The starting design was an antibody Fv modelled against the bleomycin resistance protein from Pseudomonadota, with loops from both VH and VL resting on the target's strands and neighbouring loops.

Target: MPTVPSRSIAQTVAFYRRLGFVGDAHPHDAGYAILQRGDVELHFFAHPNLDPAACYAGCYIRVGDADALHAAMNVATLPALGIPRLDPVGDKPWGMREFAIVDESGNLIRIGQVIASG

Starting design: VH: QVQLVQSGAEVKKPGSSVKVSCKASGGIFELHRFSWVRQAPGQGLEYLGEVSPILRRINYNKKFKGRVTITADKSTSTAYMELSSLRSEDTAVYYCARKGYFEDYPGDDGEYWGQGTMVTVSS VL: DVVMTQSPLSLPVTLGQPASISCRSSQSFNEYAAKMFLNWFQQRPGQSPRRLIYKLSDLDSGVPDRFSGSGSGTDFTLKISRVEAEDVGVYYCMQYEQGPPTFGQGTKLEIK

Predicted starting complex, target first:
Amino acid sequence: MPTVPSRSIAQTVAFYRRLGFVGDAHPHDAGYAILQRGDVELHFFAHPNLDPAACYAGCYIRVGDADALHAAMNVATLPALGIPRLDPVGDKPWGMREFAIVDESGNLIRIGQVIASG
Amino acid sequence: QVQLVQSGAEVKKPGSSVKVSCKASGGIFELHRFSWVRQAPGQGLEYLGEVSPILRRINYNKKFKGRVTITADKSTSTAYMELSSLRSEDTAVYYCARKGYFEDYPGDDGEYWGQGTMVTVSS
Amino acid sequence: DVVMTQSPLSLPVTLGQPASISCRSSQSFNEYAAKMFLNWFQQRPGQSPRRLIYKLSDLDSGVPDRFSGSGSGTDFTLKISRVEAEDVGVYYCMQYEQGPPTFGQGTKLEIK
Repeated sequence: MPTVPSRSIAQTVAFYRRLGFVGDAHPHDAGYAILQRGDVELHFFAHPNLDPAACYAGCYIRVGDADALHAAMNVATLPALGIPRLDPVGDKPWGMREFAIVDESGNLIRIGQVIASG
Repeated sequence: QVQLVQSGAEVKKPGSSVKVSCKASGGIFELHRFSWVRQAPGQGLEYLGEVSPILRRINYNKKFKGRVTITADKSTSTAYMELSSLRSEDTAVYYCARKGYFEDYPGDDGEYWGQGTMVTVSS
Repeated sequence: DVVMTQSPLSLPVTLGQPASISCRSSQSFNEYAAKMFLNWFQQRPGQSPRRLIYKLSDLDSGVPDRFSGSGSGTDFTLKISRVEAEDVGVYYCMQYEQGPPTFGQGTKLEIK
């Protein structure tokens, strides 16, 4: 499972719930959270001194339908620039139909669907 | 095959600037981070900064107080590092390195380093 | 900045014997941070650095399994189970959990 840093577990849980994730901080480890939305599962560990502008963390998640997931997350009306943000979905030169979330801690969460080749 | 080829050695006077290039071949330029690390003669490794084209982000080691400028040109698959207001203690080999974000990402084939560029600052 | 302190700085080793290099950080990493942000590099004489180990203990492509990495908290270790002639060089630990990324001062491994 992808595990990334969080500068505030509570704020991270709130952020991803806006994107339709469910989950919470672990009841016996307040420095850890598990969030899930369909096929996407993300784990977070506390890193309170993290500077979002200098965050080097992230993950790549393959999904069956990148457009449907993007449309569902876009209801949250996140900015298109800055931190946090939701990038647009599109075909990439590396063979994926992909979009990205940059969360409040600065993590890059890339979500992609393999483009079928003929 | 991934290959990083850096520009040639430079001899500079104090107070001037140097711009080192790093041309990447192989892989997809915008999927990667390009880091700059230097090594003074007989010394260890020191991080200067990094450009992340896909994140549209540039990070610098604040030790250099804005003397470092890092850029990338995807049309030529080339990263650049410019160091201004040169001092004798800036004499070092300057390396570029291409890094992925996550080792399990499609097309991510690890971490690669250029051959190094010697920059000598002397009066 | 996080300071990474290596010991020993010079490590003469008899060919075929084990070697161990310590790296201590000025700040403690929880287990998740260490498994994400702690790397080891090898620099052979006259060459560019090469990543050996990433994510604390994962071997990079082409690195022989006689190399291993471990550690927690502030203390991290690179081990070579049987030193070979090709292992001569300087070894660096590196963290990038907090910016800027920082390297240890290096451990020079030599065959005695």

All structures, and every gain, loss or lack of change, were computed rather than measured. Numbering is sequential within each chain.

VH CDR-H1 lay against target Trp94, CDR-H2 reached target Leu108 and formed a salt bridge with Asp87, and CDR-H3 covered the target strand from Gly58 to Tyr60. VL met target Phe45 and His47, and both chains converged on target Tyr56.

The first candidate, VH Ile54Val, left predicted binding essentially unchanged. In CDR-H2, the isoleucine had touched target Trp94 and Arg110, whereas valine, one carbon smaller, settled against target Leu108. One nonpolar contact may have offset another. The starting design remained the incumbent.

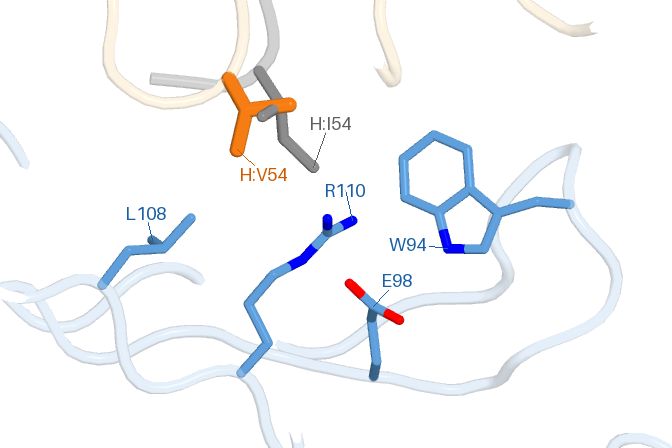
VH Ile54Val, with the old side chain in gray, the new one in orange, and target Trp94, Leu108 and Arg110 in blue. Here and below, any dashes link polar atoms that lie close in one sampled model; a bond that most other predictions lack is treated as absent in the text.

Pairing VH Arg57Gln with VH Asn59Leu in CDR-H2 gave a candidate that scored level with the incumbent. Position 57 exchanged a hydrogen bond to the backbone of target Cys55 for packing against target Ala53 and Ile83. Leu59 rested on target Ala54 and Tyr56, which asparagine had only grazed. The added packing may simply have balanced the losses, and neither replacement was kept.

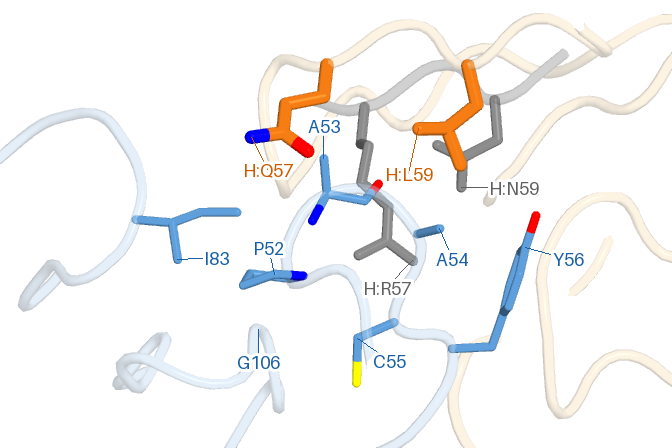
VH Arg57Gln and Asn59Leu beside target Ala53, Ala54, Cys55, Tyr56 and Ile83.

VH Phe102Leu together with VL Phe37Met was predicted to diminish binding. The CDR-H3 phenylalanine had covered target Gly58, Cys59, Tyr60 and Arg110, and the CDR-L1 phenylalanine had met target Pro5 and Ala57. The candidate could not be placed reliably, so its contacts were unknown. Losing flat aromatic surface may have hurt, but neither replacement could be blamed individually, and both were dropped.

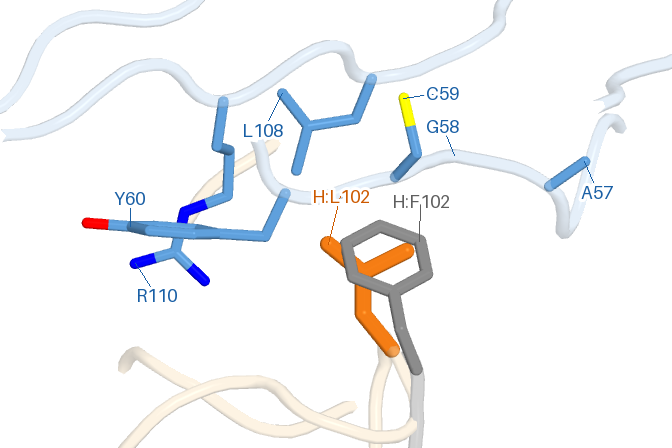
VH Phe102Leu with target Gly58, Cys59, Tyr60 and Arg110.

A candidate carrying VH Arg57Leu and VL Tyr96Arg was expected to be a weaker binder and was set aside. It removed the arginine that bonded to the target Cys55 backbone and put a charge where a CDR-L3 ring had leaned on target Tyr56. Either change could have been costly, but no dependable binding arrangement emerged to show which.

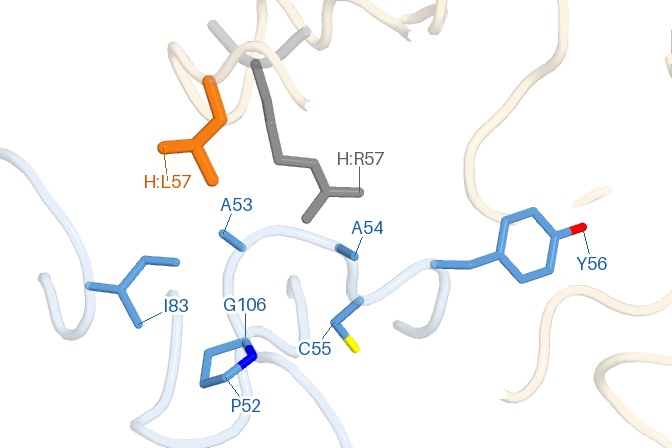
VH Arg57Leu near target Cys55, Tyr56 and Ile83.

With VH Arg57Phe alone, predicted binding was reduced, and the incumbent stood. The Fv's placement was again uncertain, but a phenyl ring cannot donate arginine's hydrogen bond to target Cys55. Since glutamine had been tolerated and leucine had appeared in a losing pair, this site seemed to prefer a flexible, polar side chain, although only phenylalanine was tested in isolation.

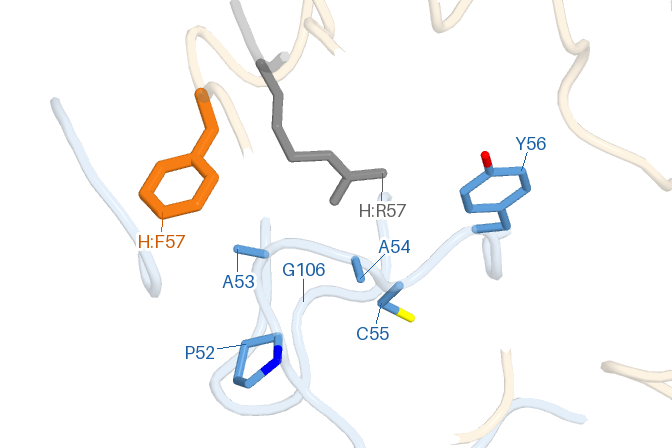
VH Arg57Phe alongside the target loop from Pro52 to Tyr56.

Combining VL Asn30Ser and VL Glu97Arg made no appreciable difference to predicted binding. In CDR-L1, serine lost asparagine's hydrogen bond to the target Ala46 backbone and only brushed target Phe45. In CDR-L3, arginine gave up glutamate's side-chain hydrogen bond to target His47 but preserved the backbone bond and the packing, which may explain why a charge reversal was tolerated. Neither was adopted.

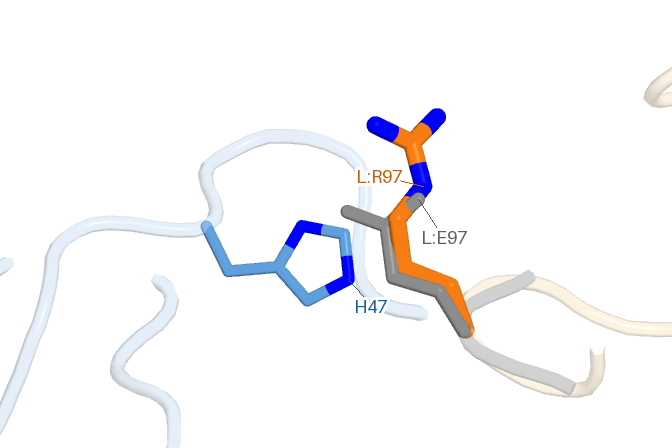
VL Glu97Arg next to target His47.

VH Ile28Tyr with VL Tyr32His was predicted to boost binding. In CDR-H1, isoleucine had touched only target Trp94, while tyrosine also lay against target Pro93 and hydrogen-bonded to its backbone. In CDR-L1, histidine maintained the old contacts with target Tyr32 and Phe45. Among shifts elsewhere, VH Arg33 came against target Tyr56 and VL Phe37 left target Pro5. Aromatic rings fit well against proline and tryptophan, making VH Tyr28 a plausible contributor, but the two effects were not separated. The pair entered the new incumbent.

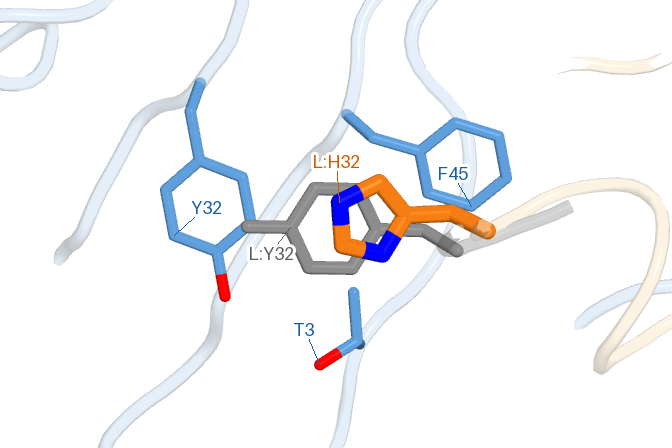
VL Tyr32His among target Thr3, Tyr32 and Phe45.

The VH Ile58Thr candidate scored about the same as this incumbent and was not retained. Neither side chain at this CDR-H2 position held a lasting contact with the target, which probably made the change in polarity unimportant.

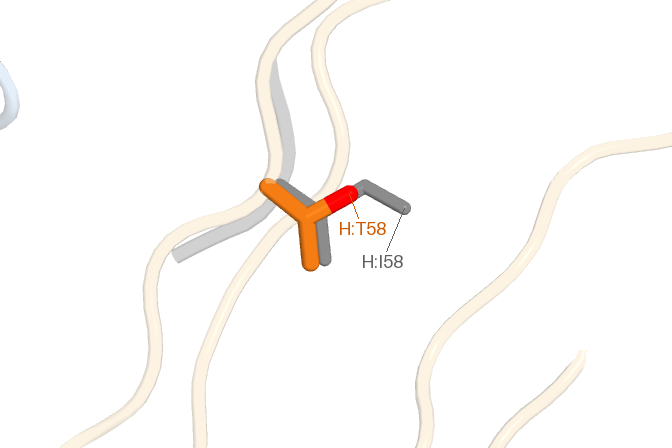
VH Ile58Thr, with no target residue near enough to be drawn.

Predicted binding was effectively unchanged by VH Tyr28Phe. Removing the hydroxyl eliminated the hydrogen bond to the target Pro93 backbone, while the ring stayed against target Pro93 and Trp94. Whatever this position contributed therefore seemed to come mainly from packing. Tyrosine stayed.

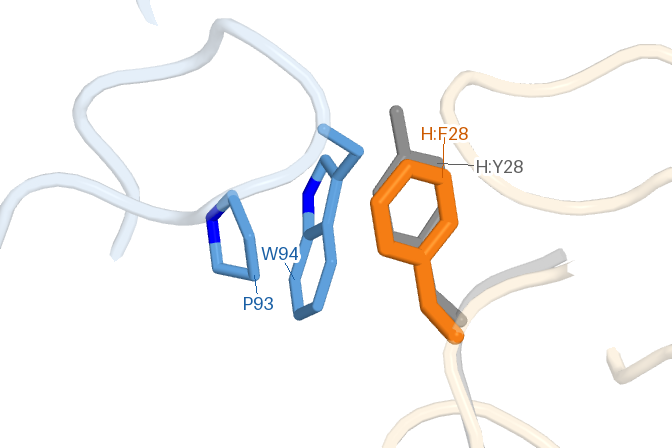
VH Tyr28Phe beside target Pro93 and Trp94.

VH Glu50Asp improved predicted binding. At the base of CDR-H2, glutamate had merely rested against target Tyr56, whereas the shorter aspartate also hydrogen-bonded to it. The bond from VH framework Tyr47 to that tyrosine disappeared, while VH Leu31 gained contact with target Arg110, and VH Arg57 with target Ile83 and the Gly106 backbone. As the charge was the same, better placement of the carboxylate was a likely explanation. This candidate became the incumbent.

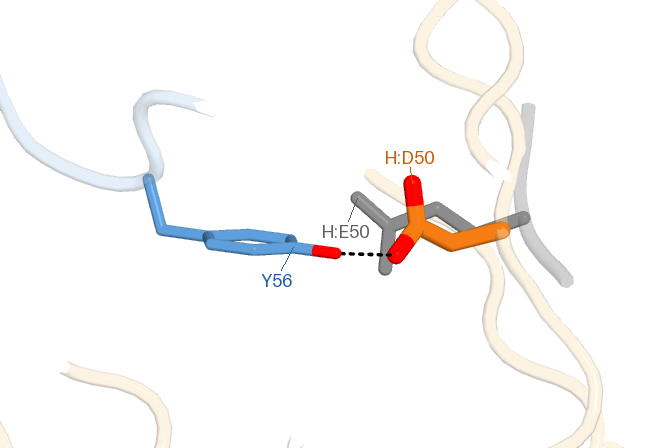
VH Glu50Asp with target Tyr56.

The VH Asp104Ser replacement yielded what was expected to be a weaker binder, and it was discarded. Neither residue at this CDR-H3 position engaged the target consistently, though a backbone hydrogen bond between VL Glu97 and target His47 was lost. Local contacts did not explain the decline; aspartate may have supported the loop's shape or its electrostatic fit.

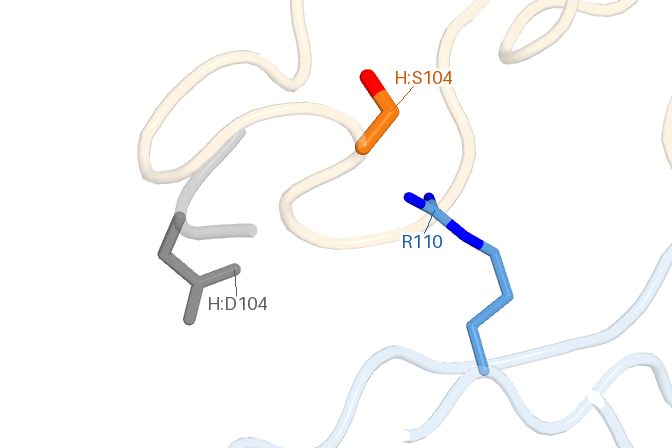
VH Asp104Ser near target Arg110, with the old binder overlaid on the new pose.

Introducing VH Phe102Tyr produced a candidate that scored above the incumbent and succeeded it. By then the phenylalanine lay against target Gly58 and Cys59, yet tyrosine made no persistent target contact, so the contacts did not account for the gain. Its hydroxyl might have favored a more exposed position or a different CDR-H3 conformation.

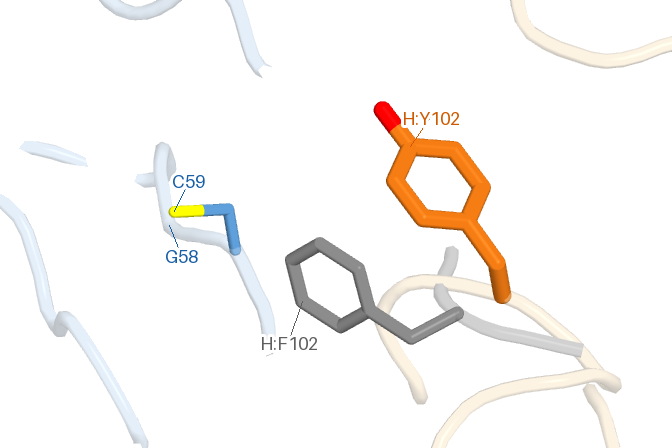
VH Phe102Tyr with target Gly58 and Cys59.

VH Tyr105Pro was predicted to diminish binding sharply. The CDR-H3 tyrosine had spanned target Cys59 and Tyr60, but proline reached only Tyr60. Neighbouring VH Pro106 picked up target Trp94 while losing its backbone hydrogen bond to target Arg110, and VH Arg57 parted from target Ile83. Proline restricts the backbone, so consecutive prolines probably reshaped the loop in addition to removing aromatic surface. The incumbent was retained.

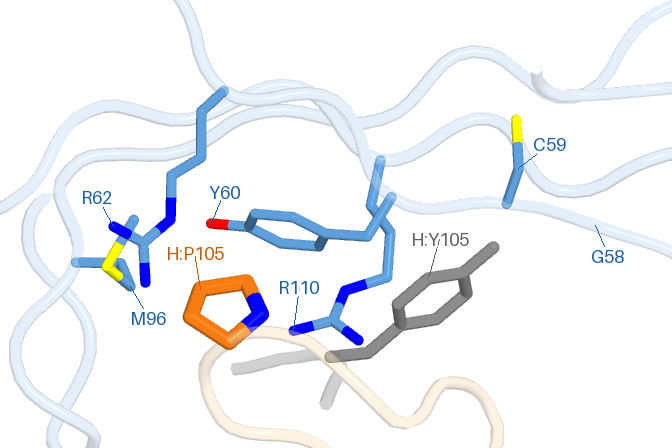
VH Tyr105Pro amid target Cys59, Tyr60, Met96 and Arg110.

For VH Tyr101Thr, predicted binding stayed about level. This CDR-H3 tyrosine had lain across target Ala57, Gly58 and Leu108, while the smaller threonine found no stable partner. The contacts left the tolerance unexplained, a reminder that visible packing need not contribute much. The replacement was not carried forward.

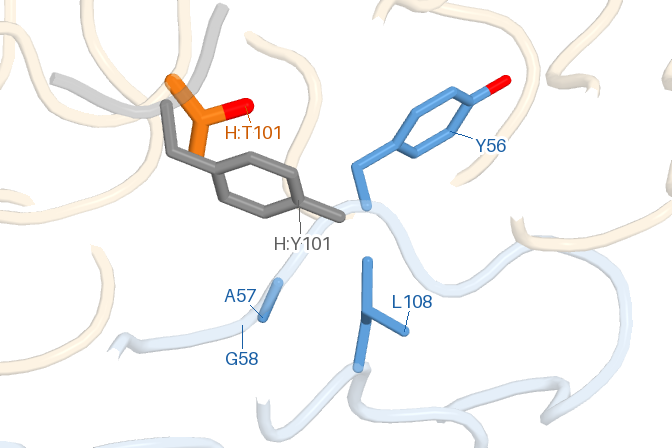
VH Tyr101Thr near target Ala57, Gly58 and Leu108.

The best design overall carried VH Ile28Tyr, Glu50Asp and Phe102Tyr with VL Tyr32His. It was expected to be a far stronger binder than the starting design, with moderate confidence in its modelled interface.

Final design: VH: QVQLVQSGAEVKKPGSSVKVSCKASGGYFELHRFSWVRQAPGQGLEYLGDVSPILRRINYNKKFKGRVTITADKSTSTAYMELSSLRSEDTAVYYCARKGYYEDYPGDDGEYWGQGTMVTVSS VL: DVVMTQSPLSLPVTLGQPASISCRSSQSFNEHAAKMFLNWFQQRPGQSPRRLIYKLSDLDSGVPDRFSGSGSGTDFTLKISRVEAEDVGVYYCMQYEQGPPTFGQGTKLEIK

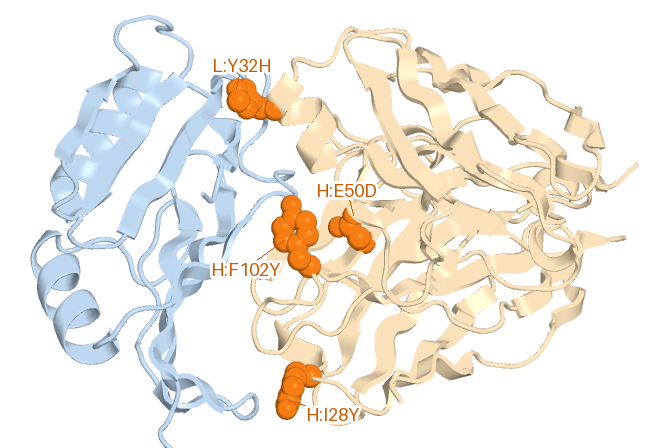
The whole final complex, with the target in pale blue, the binder in pale orange and side chains that differ from the start as orange spheres.

The predictions favored a binder that surrounded target Tyr56, with a short hydrogen-bond acceptor at VH Asp50 and packing from VH Arg33, VL Tyr96 and VL Pro101. They favored an aromatic ring at VH 28 against target Pro93 and Trp94, hydroxyl optional, in combination with VL His32 against target Tyr32 and Phe45. In CDR-H3 they preferred Tyr105 and Pro106 over target Tyr60, along with Tyr102 and Asp104 for reasons the contacts left open. VH 57 appeared to need a flexible, polar side chain, whereas VH 54, 58, 59 and 101 and VL 30 and 97 tolerated the replacements tried. The predictions argued most strongly against proline at VH 105, and also against phenylalanine at VH 57, serine at VH 104, removing the rings at VH 102 and VL 37 together, and pairing VH Leu57 with VL Arg96.